Interviewer: The target is a DUF126 domain-containing protein from Pseudomonadota.

Target sequence: MQSPTLSLTGGRGMGAPVRGPALVSGQGFGFRYDLDSTTGVISNRDHDLYGEELAGRVLVFTKPKGGMAASWALASLRDRGIAPLAIVFREASPIFAQGALFSGLPIMHMLEGDPCALIRTGDDVALYPTEGRIDIFR

Starting minibinder sequence: NVEEAEELFNQLANFTKSASKFFRKKLKKAGGNKKEIIKIIKEAIQAFKFYFSVVEVELKKIEEQ

Predicted structure:
Amino acid sequence: MQSPTLSLTGGRGMGAPVRGPALVSGQGFGFRYDLDSTTGVISNRDHDLYGEELAGRVLVFTKPKGGMAASWALASLRDRGIAPLAIVFREASPIFAQGALFSGLPIMHMLEGDPCALIRTGDDVALYPTEGRIDIFR
Amino acid sequence: NVEEAEELFNQLANFTKSASKFFRKKLKKAGGNKKEIIKIIKEAIQAFKFYFSVVEVELKKIEEQ
């Protein structure tokens, strides 16, 4: 019965509602370039989330890097049981949107306010993609 | 330019083809269940609405050039 501490609205998204801990960066993200797809761990030493696990997290990044590998990487992670719960971008890309559809990964972008600044790693967040809303519980 | 516009239309065509295939598979699994059919169509509408919001972002990038 807890009320959210903060809500972000006005977004666009697709996929089912999800809730879980956030993993936030002020950088972009690419499945091919930043992630070890076998372990589900950020493997790019230049990424500010180097060493973090994606499994079970609501991911928050500025923008996708690349896009061709996204749909296959998401399917692979899900088959291994180490997929993230959802992904939030400031702005998504056409290729990544297609990958999210096929993998069933809930996705959002274009929120009013900057999700990368307003959400903190470890926040309990609930996503309502088709309503364009993120509730943050602190 | 024309090449950037053609690429945007190519991306839209690819999404439409892929999304249609994806949702047709779901319809086959639903059989004649009317509630499931309506749910799948609603999901398809939302997927296209989301995709068009992504296309709008790409258009804004072109306009800013």

Designer: Every structure and outcome here is a computed prediction, untested by experiment.

Interviewer: How would binding shift if the binder took on S18I?

Designer: It would probably not shift. Serine 18, on the binder's first helix, hydrogen bonds to the target's Q98 and lies against both Q98 and F102. Isoleucine keeps the packing but cannot make the bond, so extra nonpolar surface may just offset the loss. The starting design remains the reference.

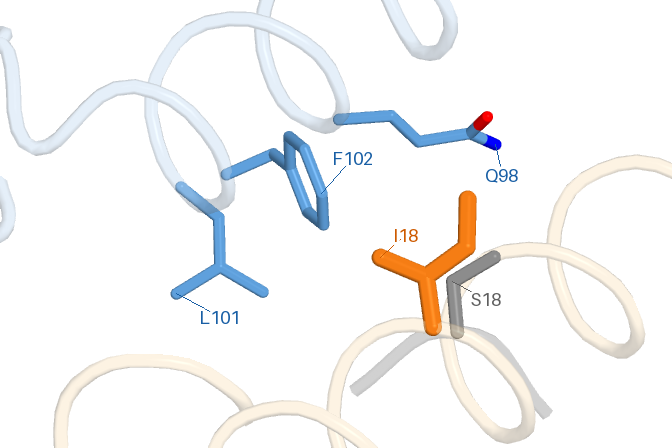
S18I beside target Q98, L101 and F102, with the old side chain gray, the new one orange and target residues blue. Here and below, any dashes link polar atoms that lie close in one sampled model; the text follows the consensus of the predictions, so the two can differ.

Interviewer: Is it correct to say that the design with F22I and K61Y outperforms the reference?

Designer: No, predicted performance is on par. On the first helix, F22 covers the target's L101 and F102, while the smaller isoleucine reaches only L101. On the second, K61 grazes target E91, whereas tyrosine hydrogen bonds to it, and binder K60 adds a salt bridge there. Gains and losses may cancel. Neither substitution is kept.

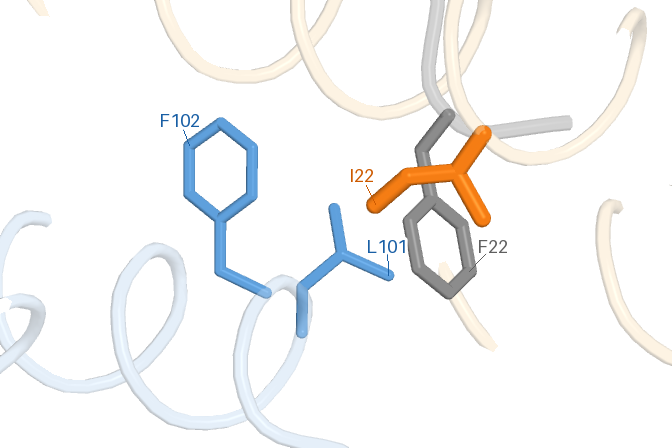
F22I with target L101 and F102.

Interviewer: Does K61R bring about stronger binding than the reference?

Designer: Yes, stronger binding is predicted, though the contacts don't explain it. Arginine keeps a positive charge near the target's acidic E91 but has no lasting contact in this model. Elsewhere, binder A47 meets target L101, and binder E58 leaves target P94. The K61R design becomes the reference.

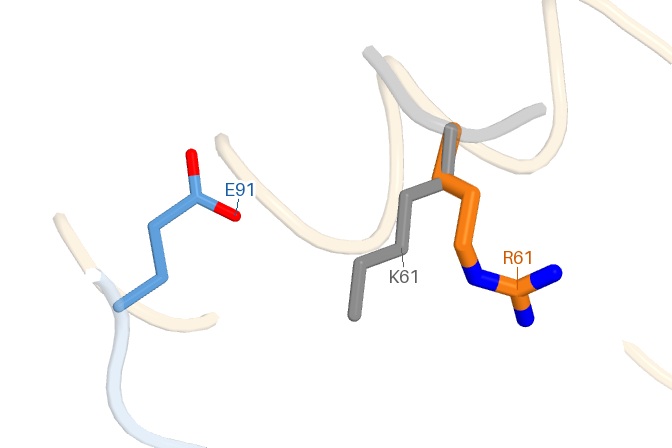
K61R with target E91.

Interviewer: Should I prioritize F22Y with V54F when choosing which binders to make?

Designer: No, predicted binding falls sharply. Tyrosine 22 keeps the contacts with target L101 and F102. V54, on the second helix, nestles against target A92, S93, P94 and H109. Phenylalanine there also reaches A97, which binder Y51 loses, and binder E56 gains a salt bridge to target R12. The large ring may crowd a site suited to valine, but the new hydroxyl at 22 could also be responsible.

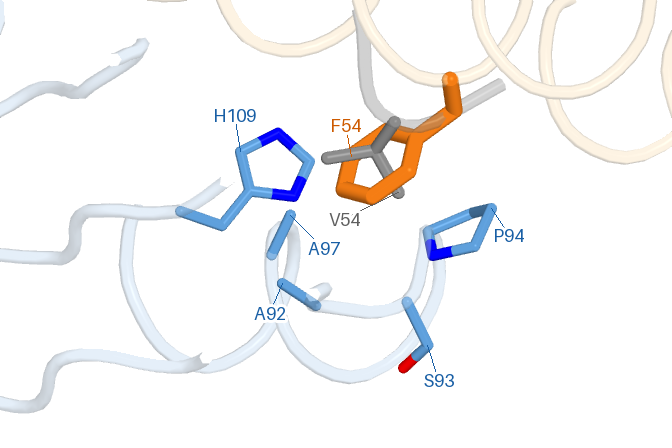
V54F among target A92, S93, P94, A97 and H109.

Interviewer: What would F50M do to binding?

Designer: It would likely weaken it greatly. F50, on the second helix, fills a pocket formed by the target's R12, G13, M14, A97, I107 and H109. Methionine keeps most of these contacts, but both it and binder Y51 lose A97, even as binder E58 regains target P94. A flexible chain probably cannot fill the space as a flat, rigid ring does.

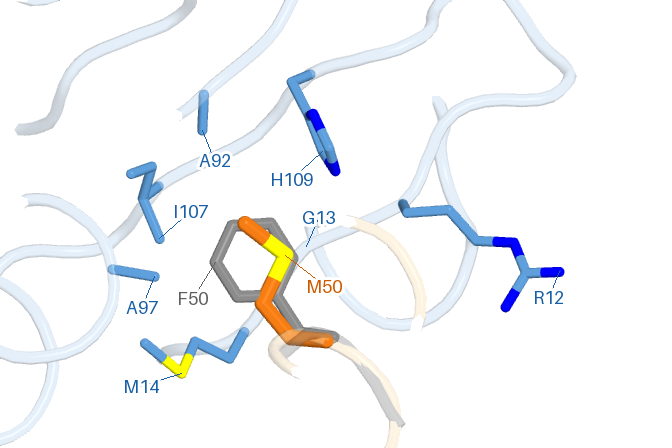
F50M among target R12, G13, M14, A92, A97, I107 and H109.

Interviewer: Does the design with A47S and F50N outperform the reference?

Designer: No, it is predicted to do far worse, and the model cannot place the binder reliably. In the reference, A47 touches target L101 and F50 occupies the pocket one helical turn away. Both become polar, which probably suits these largely nonpolar surfaces poorly, though their effects can't be separated.

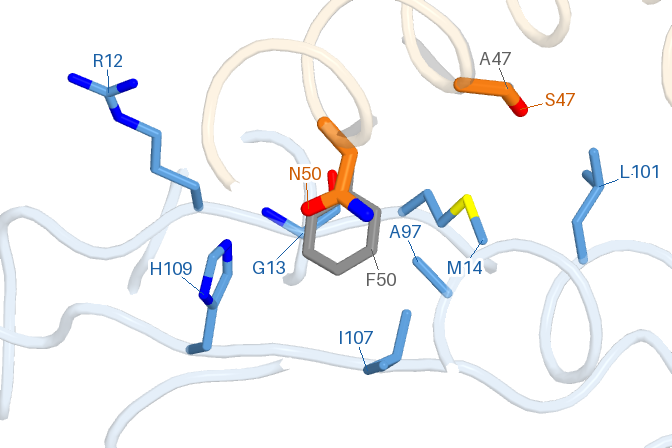
F50N and A47S with target R12, G13, M14, A97, L101, I107 and H109.

Interviewer: Does S18K give stronger binding?

Designer: Yes, binding is expected to strengthen. In the current reference, S18 rests against the target's F102 without its earlier bond to Q98, and lysine has the same partner. Its long chain and charged tip may suit the edge of an aromatic patch, but that is a guess, since the contacts are unchanged. S18K joins K61R in the reference.

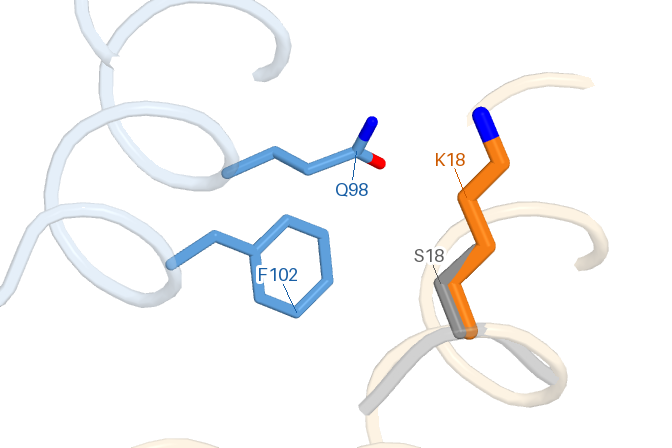
S18K with target Q98 and F102.

Interviewer: Should I prioritize N14K?

Designer: No, predicted binding falls. N14, on the binder's first helix, only brushes the target's Q98, and lysine finds no stable partner. So small a change in contacts doesn't account for the decline.

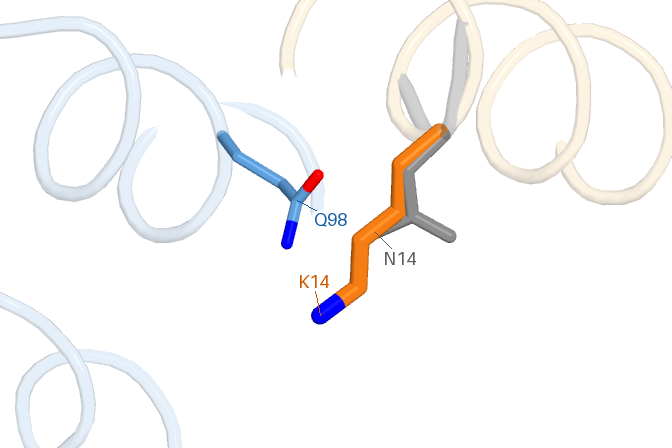
N14K with target Q98.

Interviewer: How would binding shift with N14Q and Y51L together?

Designer: It would likely weaken. Glutamine also loses the light touch on target Q98. Y51, on the second helix, spans the target's P94 and A97, while leucine holds only A97. Binder E58 picks up P94, but binder F15 and A47 both lose target L101. Poorer nonpolar coverage is a plausible cause, although either substitution could contribute.

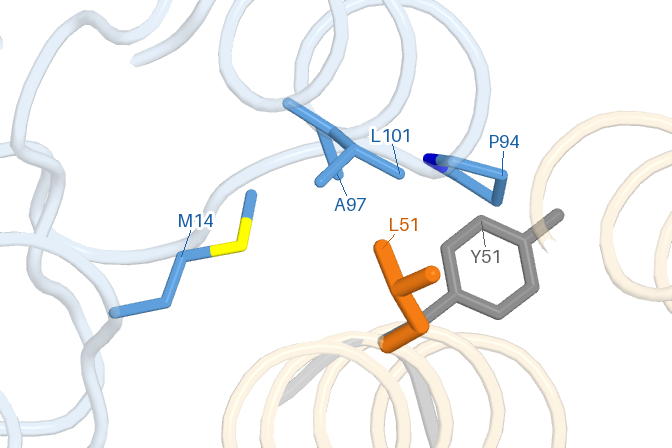
Y51L with target M14, P94, A97 and L101.

Interviewer: Is it correct that Q46M with F50N outperforms the reference?

Designer: No, the prediction is far worse, with no trustworthy bound arrangement. In the reference, Q46 on the second helix leans on the target's T130 beside the F50 pocket. Both designs carrying F50N fare this way, which suggests that a small amide cannot replace the ring. Q46M can't be judged separately.

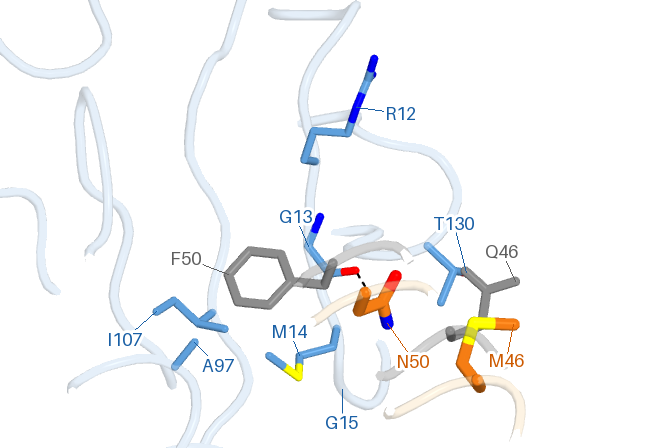
F50N and Q46M with target R12, G13, M14, G15, A97, I107 and T130.

Interviewer: Does A19L bring about stronger binding?

Designer: No, modelled binding weakens. A19, on the first helix, sits just within reach of the target's L101 and F102, and leucine skims only F102. Binder F22, F23 and A47 all lose L101. Binder F15, A47 and F50 gain target F102, M14 and L101 respectively, but the added bulk seems to unsettle the fit.

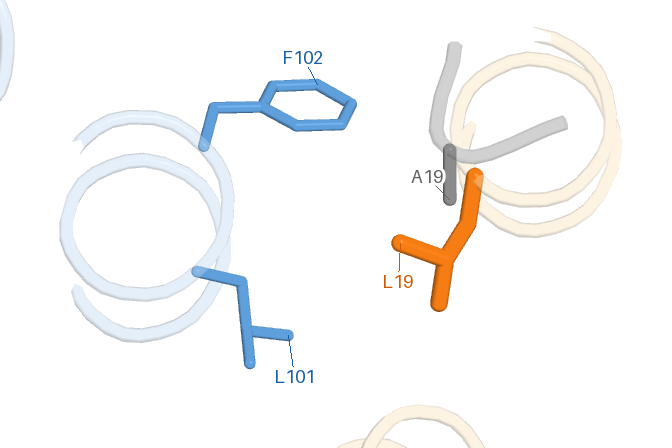
A19L with target L101 and F102.

Interviewer: Should I prioritize A19G?

Designer: No, expected binding drops. Glycine loses the slight contact with target L101 and still grazes F102, while binder V54 gains target A97. Glycine removes a methyl group and tends to destabilize helices. Since leucine also does worse, alanine seems to offer a suitable size and good helical support, so it stays.

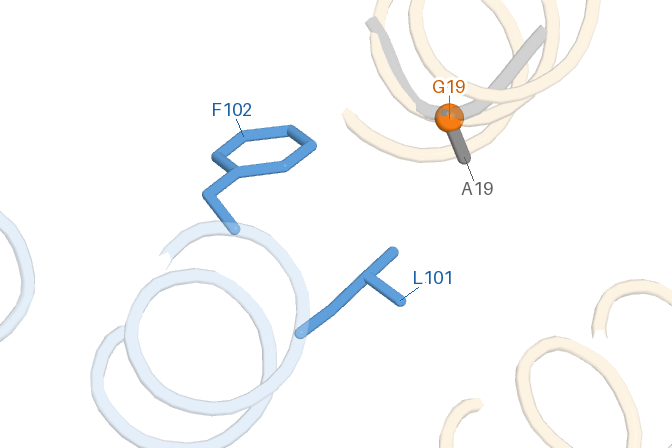
A19G with target L101 and F102.

Interviewer: How would binding shift if the binder took on S53D and E58R?

Designer: It would probably strengthen. S53, on the second helix, lies against the target's R12 and hydrogen bonds to its H109. Aspartate keeps both interactions and adds a salt bridge to R12. E58 has no firm contact in the reference, and arginine only brushes target P94. Binder V55 gains P94, while binder Y51 loses target A97. The new charge pair is the likeliest explanation, though it isn't isolated. Both substitutions enter the reference.

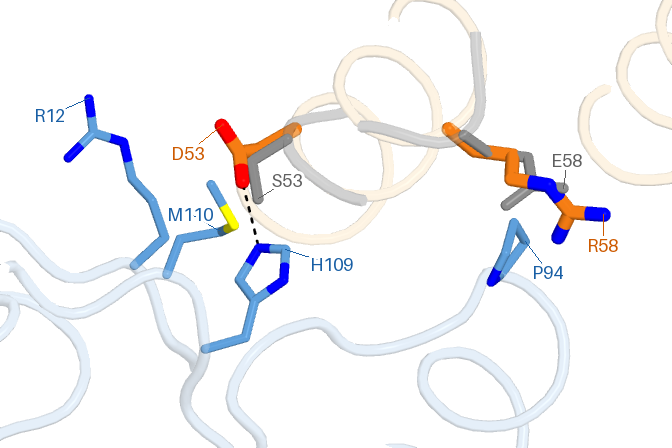
S53D and E58R with target R12, P94, H109 and M110.

Interviewer: Does the design with F50Q and V57R outperform that reference?

Designer: No, it is predicted to underperform by a wide margin, and its position on the target is uncertain. Glutamine puts a polar group in place of the pocket's ring. Arginine replaces a compact valine on the second helix that contacts target E91 and M110. The result fits the other losses at 50, but V57R may share the blame.

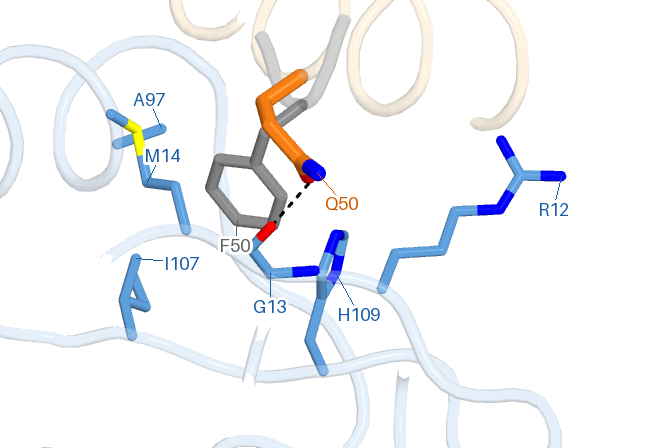
F50Q among target R12, G13, M14, A97, I107 and H109.

Interviewer: Does F15W lead to stronger binding?

Designer: No, computed binding weakens. F15, on the first helix, lies against the target's Q98 and L101, as does tryptophan. However, binder A47 trades target L101 for M14, and binder Y51 regains target A97. The larger ring may nudge the helices into a less favorable fit.

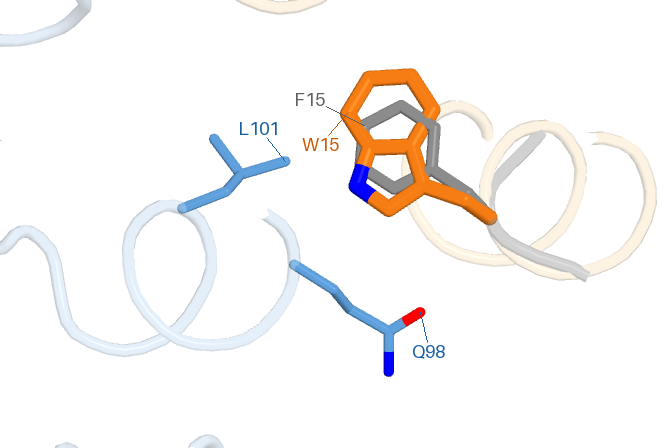
F15W with target Q98 and L101.

Interviewer: Should I prioritize F50L?

Designer: No, predicted binding falls. Leucine keeps the target's R12, G13 and M14 but loses A97, I107 and H109, while binder A19 settles against target F102. The drop is milder than with methionine, though against a different reference, and the contacts don't explain that difference. Both results suggest that hydrophobicity is insufficient without the ring's shape.

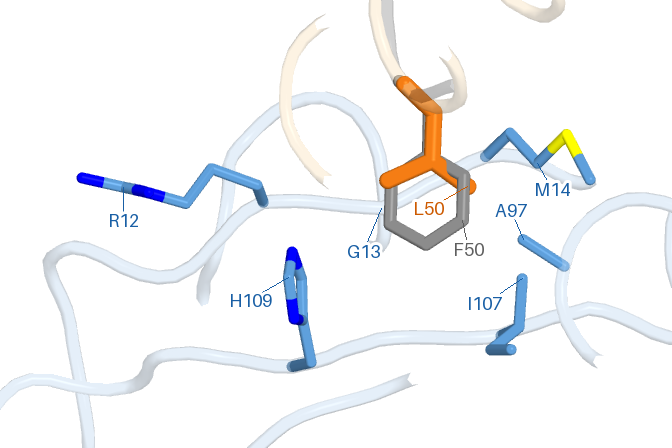
F50L among target R12, G13, M14, A97, I107 and H109.

Interviewer: How would binding shift with F15N and D53R?

Designer: It would likely weaken greatly. Arginine 53 gives up the salt bridge to target R12 and the hydrogen bond to H109, and puts a positive charge beside R12. Asparagine 15 keeps target Q98, contacts P94 and hydrogen bonds to its backbone, but abandons L101. Binder Q11 and K18 gain target P94 and Q98 respectively, and binder Y51 moves from P94 to A97. Charge repulsion and lost nonpolar contact could both contribute.

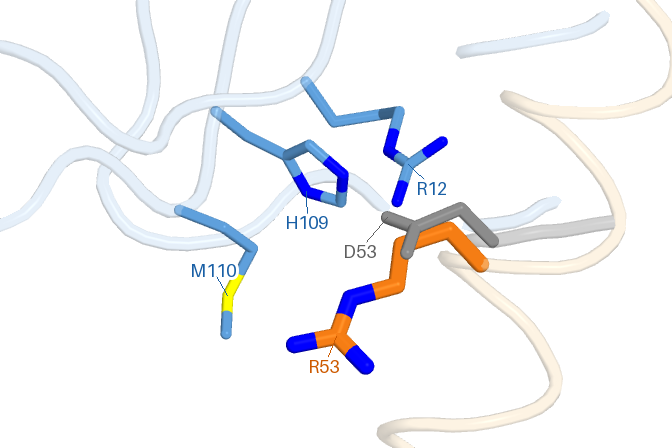
D53R with target R12, H109 and M110.

Interviewer: Which design comes out best overall?

Designer: The one carrying S18K, S53D, E58R and K61R. It is predicted to bind far better than the start, with a confidently modelled interface. In this model, binder R61 does form a salt bridge with target E91.

Final sequence: NVEEAEELFNQLANFTKKASKFFRKKLKKAGGNKKEIIKIIKEAIQAFKFYFDVVEVRLKRIEEQ

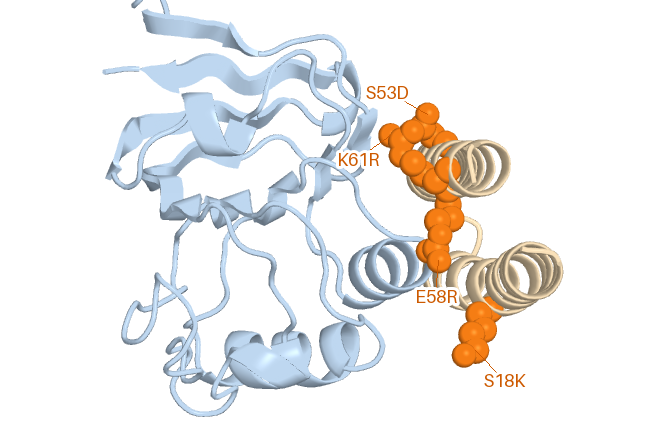
The whole final complex, with the target pale blue, the binder pale orange and side chains that differ from the start as orange spheres.

Interviewer: What does this target want from a binder?

Designer: The predictions favor phenylalanine at binder position 50, filling the pocket between target R12, M14, A97, I107 and H109. Every design replacing it does worse. Along the same helix, they favor Y51 over target P94, with compact V54 and V57 against the target's loops, although these positions change only in combinations.

On the first helix, the favored arrangement covers target L101 and F102 with binder F15, F22 and F23, keeps alanine at 19 and asparagine at 14, and places lysine at 18. Around this nonpolar core, the models favor complementary charges: binder D53 facing target R12 and H109, and binder R61 facing target E91. R58 accompanies D53, but its own value is unknown.

The predictions argue against polar or aliphatic replacements at 50, extra bulk at 15 or 19, and glycine at 19. More tentatively, they also argue against a large ring at 54 and a positive charge at 53.